# Side-chain requirements of a minibinder against a DNA repair methyltransferase

The target was methylated-DNA--protein-cysteine methyltransferase from Alcaligenes.

Target sequence: MFAYVGLRTACFDTPLGAMRLLVDAQGALLRLDFEEETVHGLTPEQLAGLIPEPALAEPVQTQLDAYFAGKLQQFDLPFSLQGTEFQQQVWQALLTIPYGQTWTYGQMAEHLGRPKAVRAVGQACGLNPISIIVPCHRVQGANGMLTGFSSGLHRKASLLDFERRVHLTGTGDIQASMPAQLDLF

Starting binder sequence: QEPYYFYFVEKDEDGYVIVHRIEAEQLTDEQFRRLFLRMLRNAPGGSEDELELMLEQFLRQYEELRRRQ

Folding the sequences together gives this model.
């Protein structure tokens, strides 16, 4: 629904893959996602209408590098959440989930005063425009199942495993974060 | 071809997240049943809507797994 033509953009590498940012005229993040998801989420005309500005990457990449090194747990970057009122409420609530912890979709729905909106909460989490910084990886089903992550469930699993390791030991290596095989014997 | 994984989360005694993965294509029917029962135990207080969503999601993953085999 939002117009992307004339927005400024930059791309940079992370341990989980290349990411692309879009900013508004004031320089606030409108979108941060893995490059593959950005390409699939925009028409060729929208992609062609973006204005490259590589210098925009530095402040975001600096904090993400610190995050992936286990040295930053709270981001301090300007962003603007563009969506329906309900979507914005869900995304704002995500920001309150502590590092290394999760809520269920049901707990999120109760937090919002909408206990019957569990499915809609899950849909809004999947539409999170600002990956990692707005931590939709910190939401799970009541049964613990990881679902609905636009950036791939393997990335969600790695982010959660990494955050726990940093909490427990004060250090972590996102590329070494591999969830343990479950023993069903 | 890359393995198909199920991922799910449990909490340690301090409330922090433990993430598990299961290479789904190697599960026997009995192991699949045990996984489902474990998921039900992890959601003892879920609302009817949450449990129905959980069942839908699990069956969809199971159907996708069967199509790959």
């Amino acid at each position: 629904m939002f117009a992307y033509v004339g927005l400024r953009t930059a791309c940079f590498d992370t341990p989980l893959g290349a990411m692309r940012l879009l900013v508004d005229a004031q320089g606030a993040l409108l979108r941060l996602d893995f490059e593959e998801e950005t390409v699939h989420g925009l028409t060729p005309e929208q992609l062609a209408g973006l204005i490259p500005e590589p210098a925009l990457a530095e402040p975001v990449q600096t904090q993400l590098d610190a995050y992936f090194a286990g040295k930053l747990q709270q981001f301090d970057l300007p962003f603007s959440l563009q969506g329906t009122e309900f979507q914005q409420q869900v995304w704002q609530a995500l920001l309150t989930i502590p590092y290394g912890q999760t809520w269920t979709y049901g707990q999120m729905a109760e937090h919002l005063g909408r206990p019957k909106a569990v499915r809609a909460v899950g849909q809004a989490c999947g539409l999170n425009p600002i990956s990692i910084i707005v931590p939709c990886h910190r939401v799970q089903g009541a049964n613990g199942m990881l679902t609905g992550f636009s950036s791939g469930l393997h990335r969600k699993a790695s982010l959660l495993d990494f955050e726990r390791r940093v909490h427990l030991t004060g250090t972590g290596d996102i590329q070494a974060s591999m969830p343990a095989q479950l023993d069903l014997f | 071809q890359e393995p198909y994984y199920f991922y799910f989360v449990e909490k340690d005694e301090d409330g922090y997240v433990i993430v598990h993965r299961i290479e789904a294509e190697q599960l026997t029917d009995e192991q699949f049943r045990r996984l489902f029962l474990r998921m039900l135990r992890n959601a003892p207080g879920g609302s009817e809507d949450e449990l129905e969503l959980m069942l839908e999601q699990f069956l969809r993953q199971y159907e996708e797994l069967r199509r790959r085999q």

Every structure and effect on binding reported here came from computation, not experiment.

## 1. Val19Phe and Arg21Met

On the binder's second strand, Val19 lay against target Ala157, Leu160, Asp161 and Pro179, while Arg21 hydrogen-bonded to the target backbone at Pro179, Ala180 and Leu182. When Val19Phe and Arg21Met were introduced together, predicted affinity fell sharply. No reliable complex emerged. The ring may have crowded valine's site, but the two effects could not be separated.

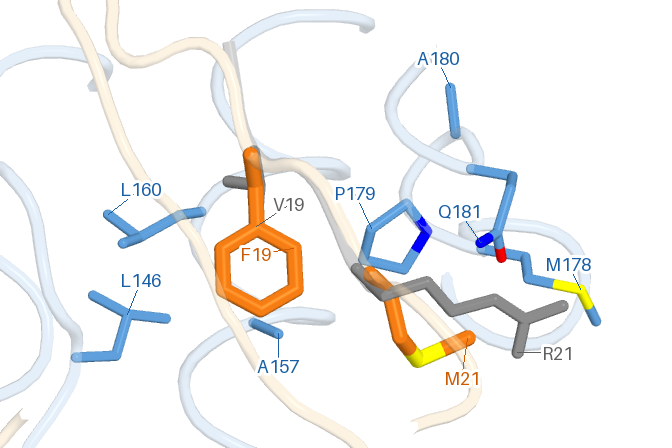
Val19Phe and Arg21Met overlaid on the earlier pose near target Ala157, Leu160 and Pro179, with old side chains gray, new ones orange and target residues blue. These views use one predicted model apiece and draw its polar contacts as dashes; only those that persist from model to model count as bonds in the text.

## 2. Tyr16Arg

Tyr16, on the same strand, rested on target Gly100, Gln101 and His167. Tyr16Arg appeared to impair computed binding and was discarded. The binder's placement became uncertain, perhaps because a flexible, charged chain could not replace the flat ring.

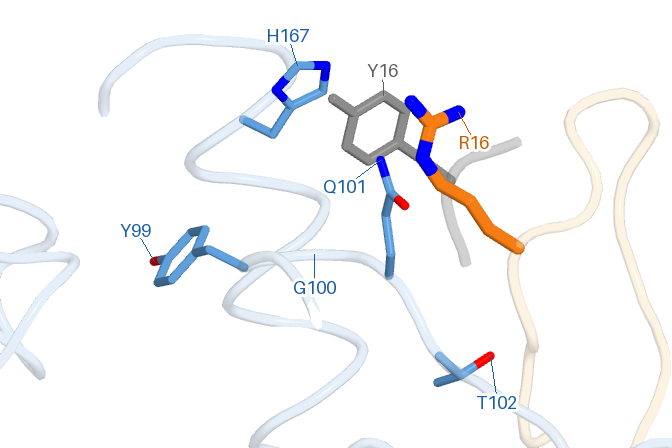
Tyr16Arg overlaid on the earlier pose beside target Gly100, Gln101 and His167.

## 3. Gln57Glu

Gln57, in the binder's second helix, touched and hydrogen-bonded to target Thr147. The Gln57Glu form was predicted to perform on a par with the working design and was not retained. Glutamate kept the contact without the hydrogen bond, suggesting that the bond contributed little.

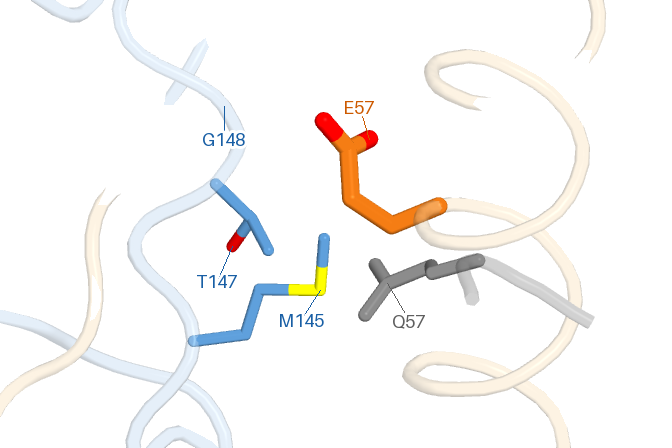
Gln57Glu beside target Met145 and Thr147.

## 4. Phe8Gly and Gln61Phe

Phe8, on the binder's first strand, contacted target Leu182, and Gln61, in its second helix, contacted target Met145. Swapped into the working design, Phe8Gly and Gln61Phe severely impaired modelled binding. No dependable pose remained. Glycine removes hydrophobic bulk and loosens strands, making it a plausible but unproven cause.

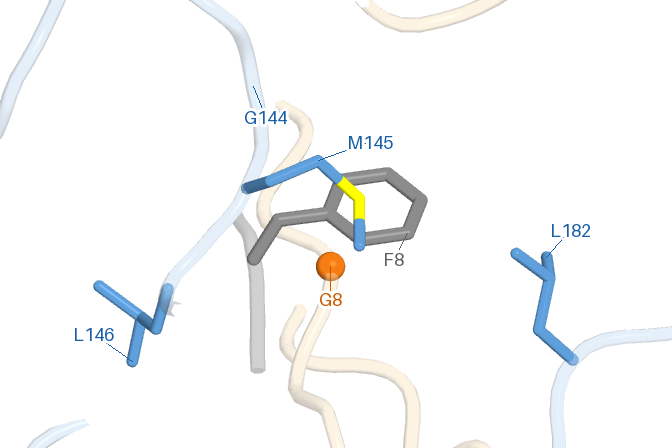
Phe8Gly with target Met145, Leu146 and Leu182.

## 5. Val17Pro and Asp49Glu

Binder Val17 made backbone hydrogen bonds to target Gly100 and Arg164 and touched Gln101, Thr102 and Leu160. Asp49, in the second helix, only grazed target Lys116. Val17Pro with Asp49Glu seemed to help predicted binding, and both entered the working design.

Pro17 lay against target Gly100, Gln101 and Thr102 without those hydrogen bonds, while Glu49 remained peripheral. Binder Val9 and Met54 gained contact with target Gly144 and Ala142, respectively. The binder may have seated more closely, though neither edit could be credited alone.

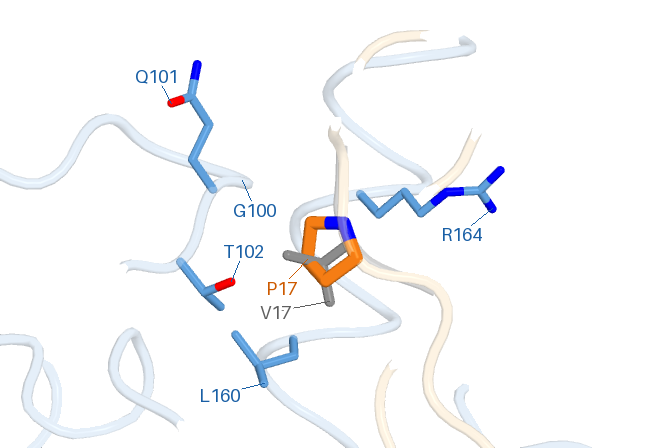
Val17Pro among target Gly100, Gln101, Thr102 and Arg164.

## 6. Val9Phe

Val9, on the binder's first strand, touched target Gln140, Gly144 and Leu146 and paired with the Gly144 backbone. When Val9Phe was introduced, predicted affinity dropped steeply. The backbone bond survived, but the ring reached toward target Ala157 and Leu160, and both it and binder Tyr7 lost contact with target Leu146. The extra bulk probably disturbed a close fit.

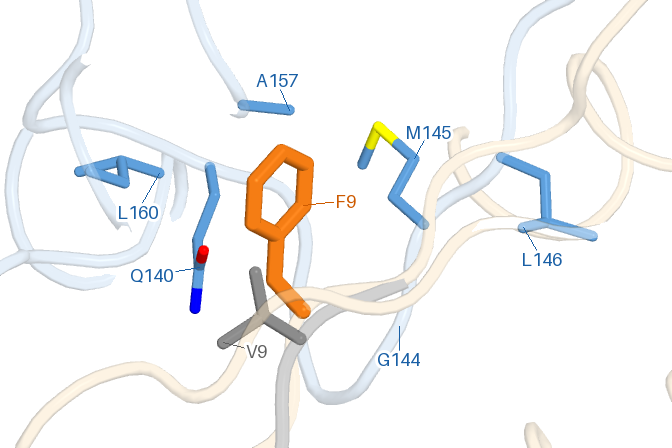
Val9Phe among target Gln140, Leu146, Ala157 and Leu160.

## 7. Met39Arg

Met39, in the binder's first helix, lay against target Asn143 and Met145. Met39Arg appeared to damage computed binding heavily. With no trustworthy pose to inspect, one likely explanation was the cost of burying a charge where two methionines had met.

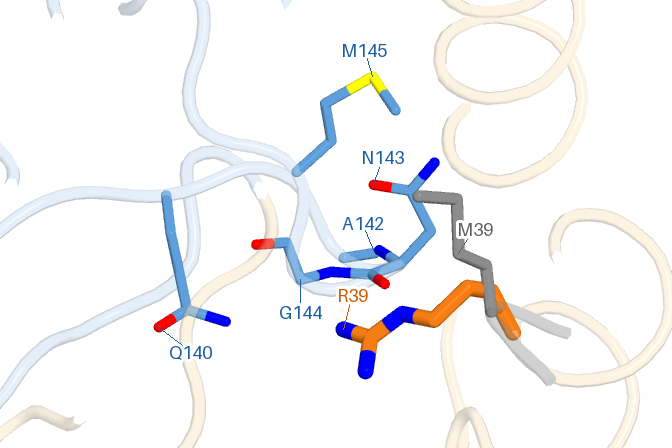
Met39Arg overlaid on the earlier pose near target Asn143 and Met145.

## 8. Glu50Lys

Glu50, in the binder's second helix, touched target Gly106 and Val118 and hydrogen-bonded to the Gly106 backbone. The Glu50Lys form performed worse than the working design in the predictions. Lysine found no persistent partner, and binder Leu53 and Met54 also lost contacts. Target Gly106 lies near the start of a helix, where exposed backbone amides would be expected to favor a carboxylate over a positive charge.

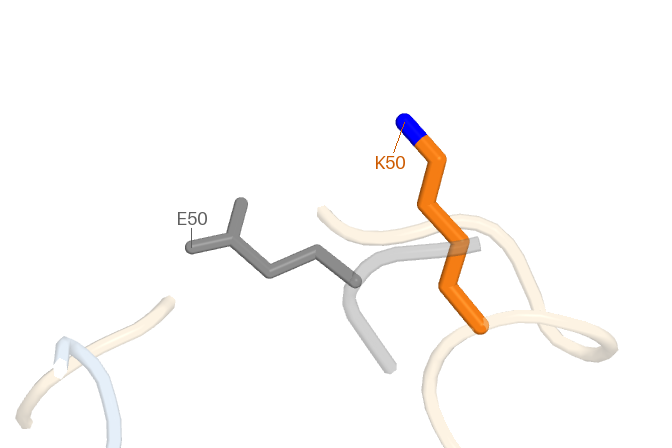
Glu50Lys with the old binder overlaid on the new pose and no target residue near enough to draw.

## 9. Gln61Phe

Gln61Phe was next tested alone, replacing the binder glutamine that lay against target Met145. Swapped into the working design, it boosted predicted binding and was kept. The ring itself only brushed Met145, but binder Phe6 and Gln57 now met that residue, so the benefit may have come indirectly from a tighter hydrophobic cluster. This result also pointed toward Phe8Gly as the liability in trial 4.

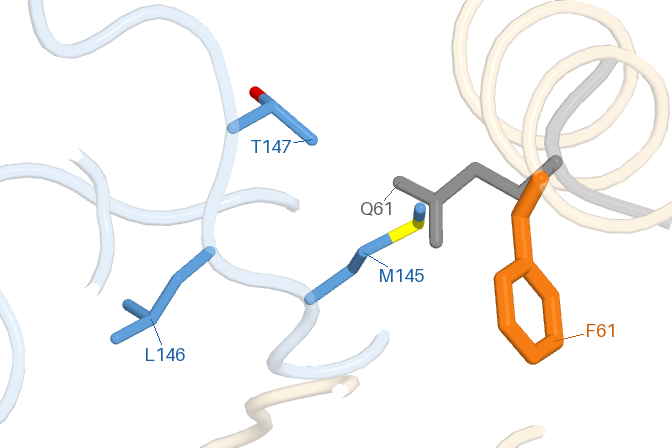
Gln61Phe near target Met145 and Thr147.

## 10. Asp12Glu and Glu50Arg

Asp12, on the binder's first strand, formed a salt bridge with target Arg164, while Glu50 met target Gly106, Val118 and Ala142. Asp12Glu with Glu50Arg seemed to hurt modelled binding greatly. Neither replacement held a stable contact. Arginine probably shared lysine's difficulty at position 50, and the lost salt bridge may have added to the cost.

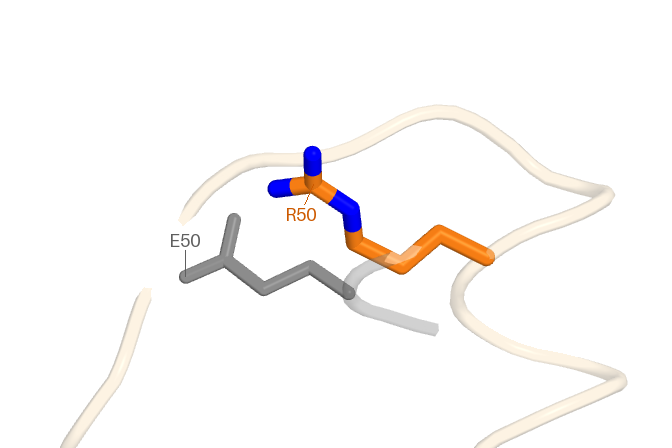
Glu50Arg with the old binder overlaid on the new pose and no target residue within drawing range.

## 11. Phe8Pro and Tyr16Ser

Binder Phe8 contacted target Leu182. Binder Tyr16 by now spanned target Gly100, Gln101, Arg164 and His167, hydrogen-bonding to Gln101 and His167. When Phe8Pro and Tyr16Ser were introduced, predicted affinity fell markedly. Pro8 touched target Met145 instead, and Ser16 retained only Arg164. Losing either ring could have been responsible, and proline may also have distorted the first strand.

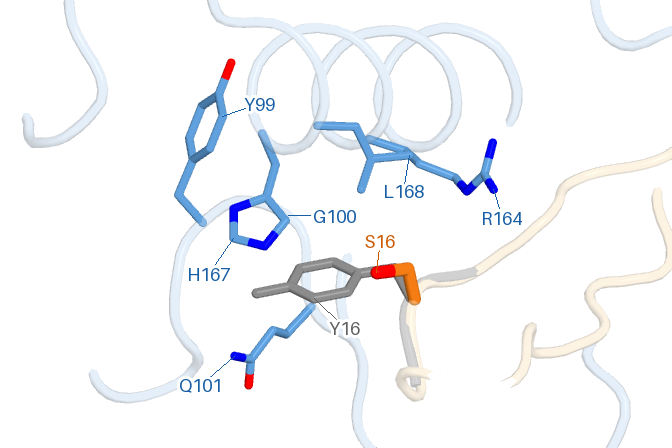
Tyr16Ser beside target Gln101, Arg164 and His167.

## 12. Phe8Asn

Phe8Asn replaced only the binder ring that contacted target Leu182. It appeared to weaken computed binding. Asparagine lost that contact and merely skimmed target Asn143, Gly144 and Met145. Together with the glycine and proline variants, this suggested a need for hydrophobic bulk at position 8.

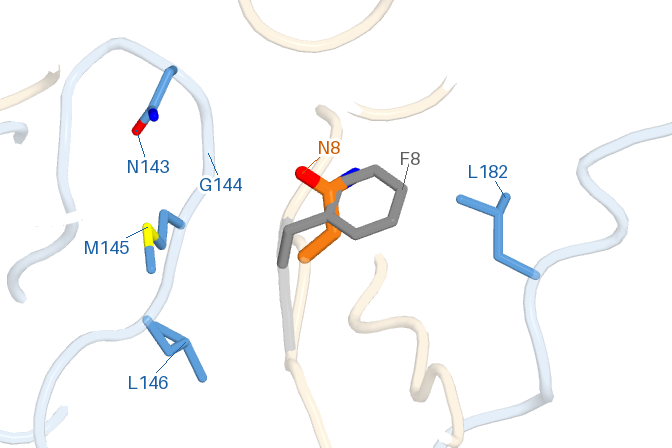
Phe8Asn near target Asn143, Met145 and Leu182.

## 13. Leu53Phe

Leu53, in the binder's second helix, rested on target Val118 and Arg119. The Leu53Phe form was predicted to outperform the working design and replaced it. The ring kept both contacts and extended to target Tyr105 and Gly122. Filling the space beside that glycine apparently outweighed the loss of binder Glu50's contact with target Val118 and binder Gln57's hydrogen bond.

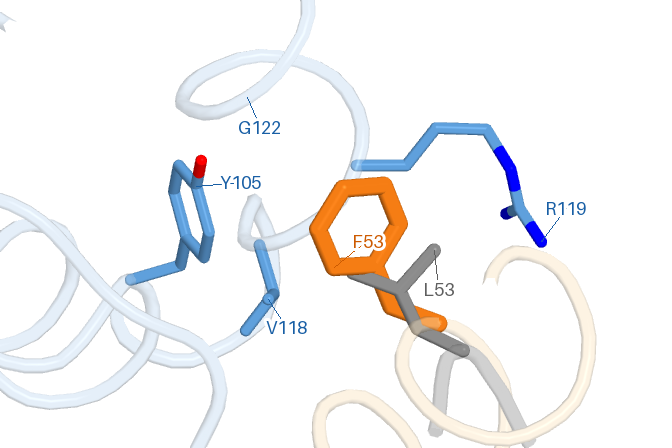
Leu53Phe among target Tyr105, Val118, Arg119 and Gly122.

## 14. Phe6Leu and Arg21Lys

Phe6, on the binder's first strand, touched target Met145, and binder Arg21 bonded to the target backbone at Pro179, Ala180 and Leu182. Swapped into the working design, Phe6Leu and Arg21Lys strengthened predicted binding and were carried forward.

Leu6 preserved the Met145 contact. Lys21 bonded instead to target Met178 and Gln181, binder His20 gained a hydrogen bond to Gln181, and binder Phe8 moved from target Leu182 to Leu184. The target's C-terminal tail thus seemed to pair with the strand in a shifted register, although neither edit was tested alone.

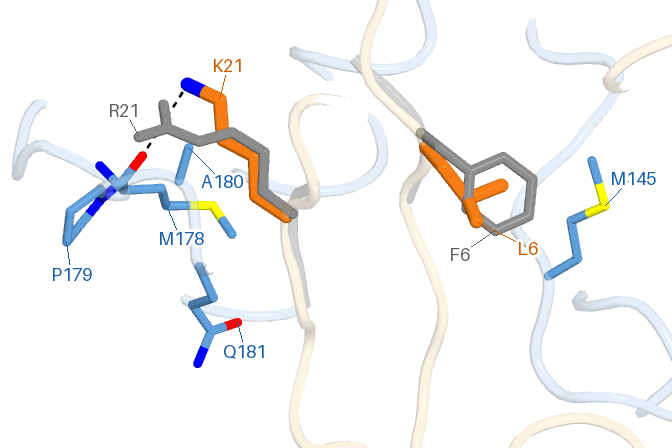
Arg21Lys and Phe6Leu with target Met145 and the segment from Met178 to Gln181.

## 15. His20Asn and Glu56Asp

Binder His20 hydrogen-bonded to target Gln181 and touched Leu184, while Glu56, in the second helix, formed a salt bridge with target Arg119. His20Asn with Glu56Asp seemed not to matter for predicted binding, and neither was adopted. Asp56 kept the bridge, but Asn20 had no lasting contact. The histidine's interactions were perhaps dispensable, unless the edits offset each other.

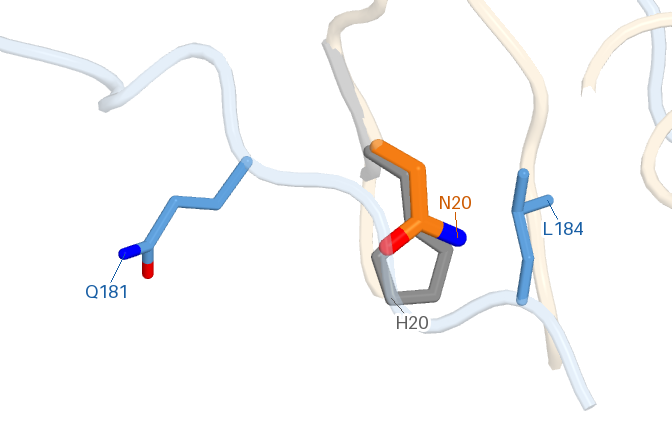
His20Asn beside target Gln181 and Leu184.

## 16. The final design and the target's preferences

The best design was that of trial 14, carrying Phe6Leu, Val17Pro, Arg21Lys, Asp49Glu, Leu53Phe and Gln61Phe. It had a confidently modelled interface and was predicted to bind far better than the starting design.

Final binder sequence: QEPYYLYFVEKDEDGYPIVHKIEAEQLTDEQFRRLFLRMLRNAPGGSEEELEFMLEQFLRFYEELRRRQ

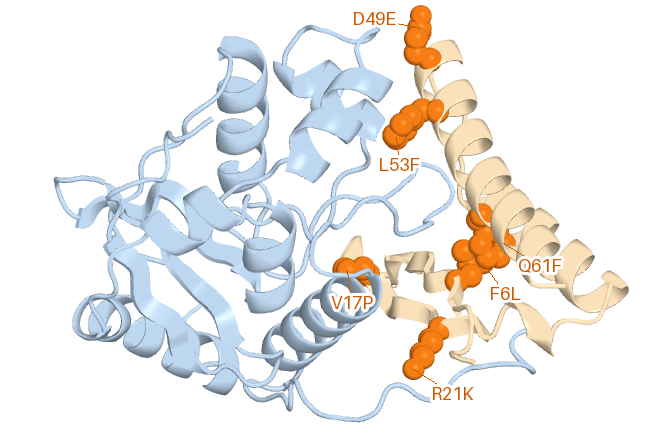
The final complex, with the target pale blue, the binder pale orange and side chains that differ from the start as orange spheres.

Along the binder's strands, the predictions favored backbone pairing of Tyr7 and Val9 with target Leu146 and Gly144, and of Lys21 with the target's tail. They favored compact valine at position 9, and aromatic rings at 8, against the tail's leucines, and at 16, against target Gln101 and His167. Paired edits gave weaker support for keeping Val19 small, retaining Asp12 opposite target Arg164, and placing proline at 17.

On the binder's helices, the predictions favored hydrophobic Met39 and Phe61 around target Met145, phenylalanine at 53 beside target Tyr105 and Gly122, and glutamate at 50 facing target Gly106. Either acid at 56 reached target Arg119, and positions 20 and 57 appeared tolerant. The changes to avoid were positive charge at 16, 39 or 50, a bulky ring at 9, and a small or polar residue at 8.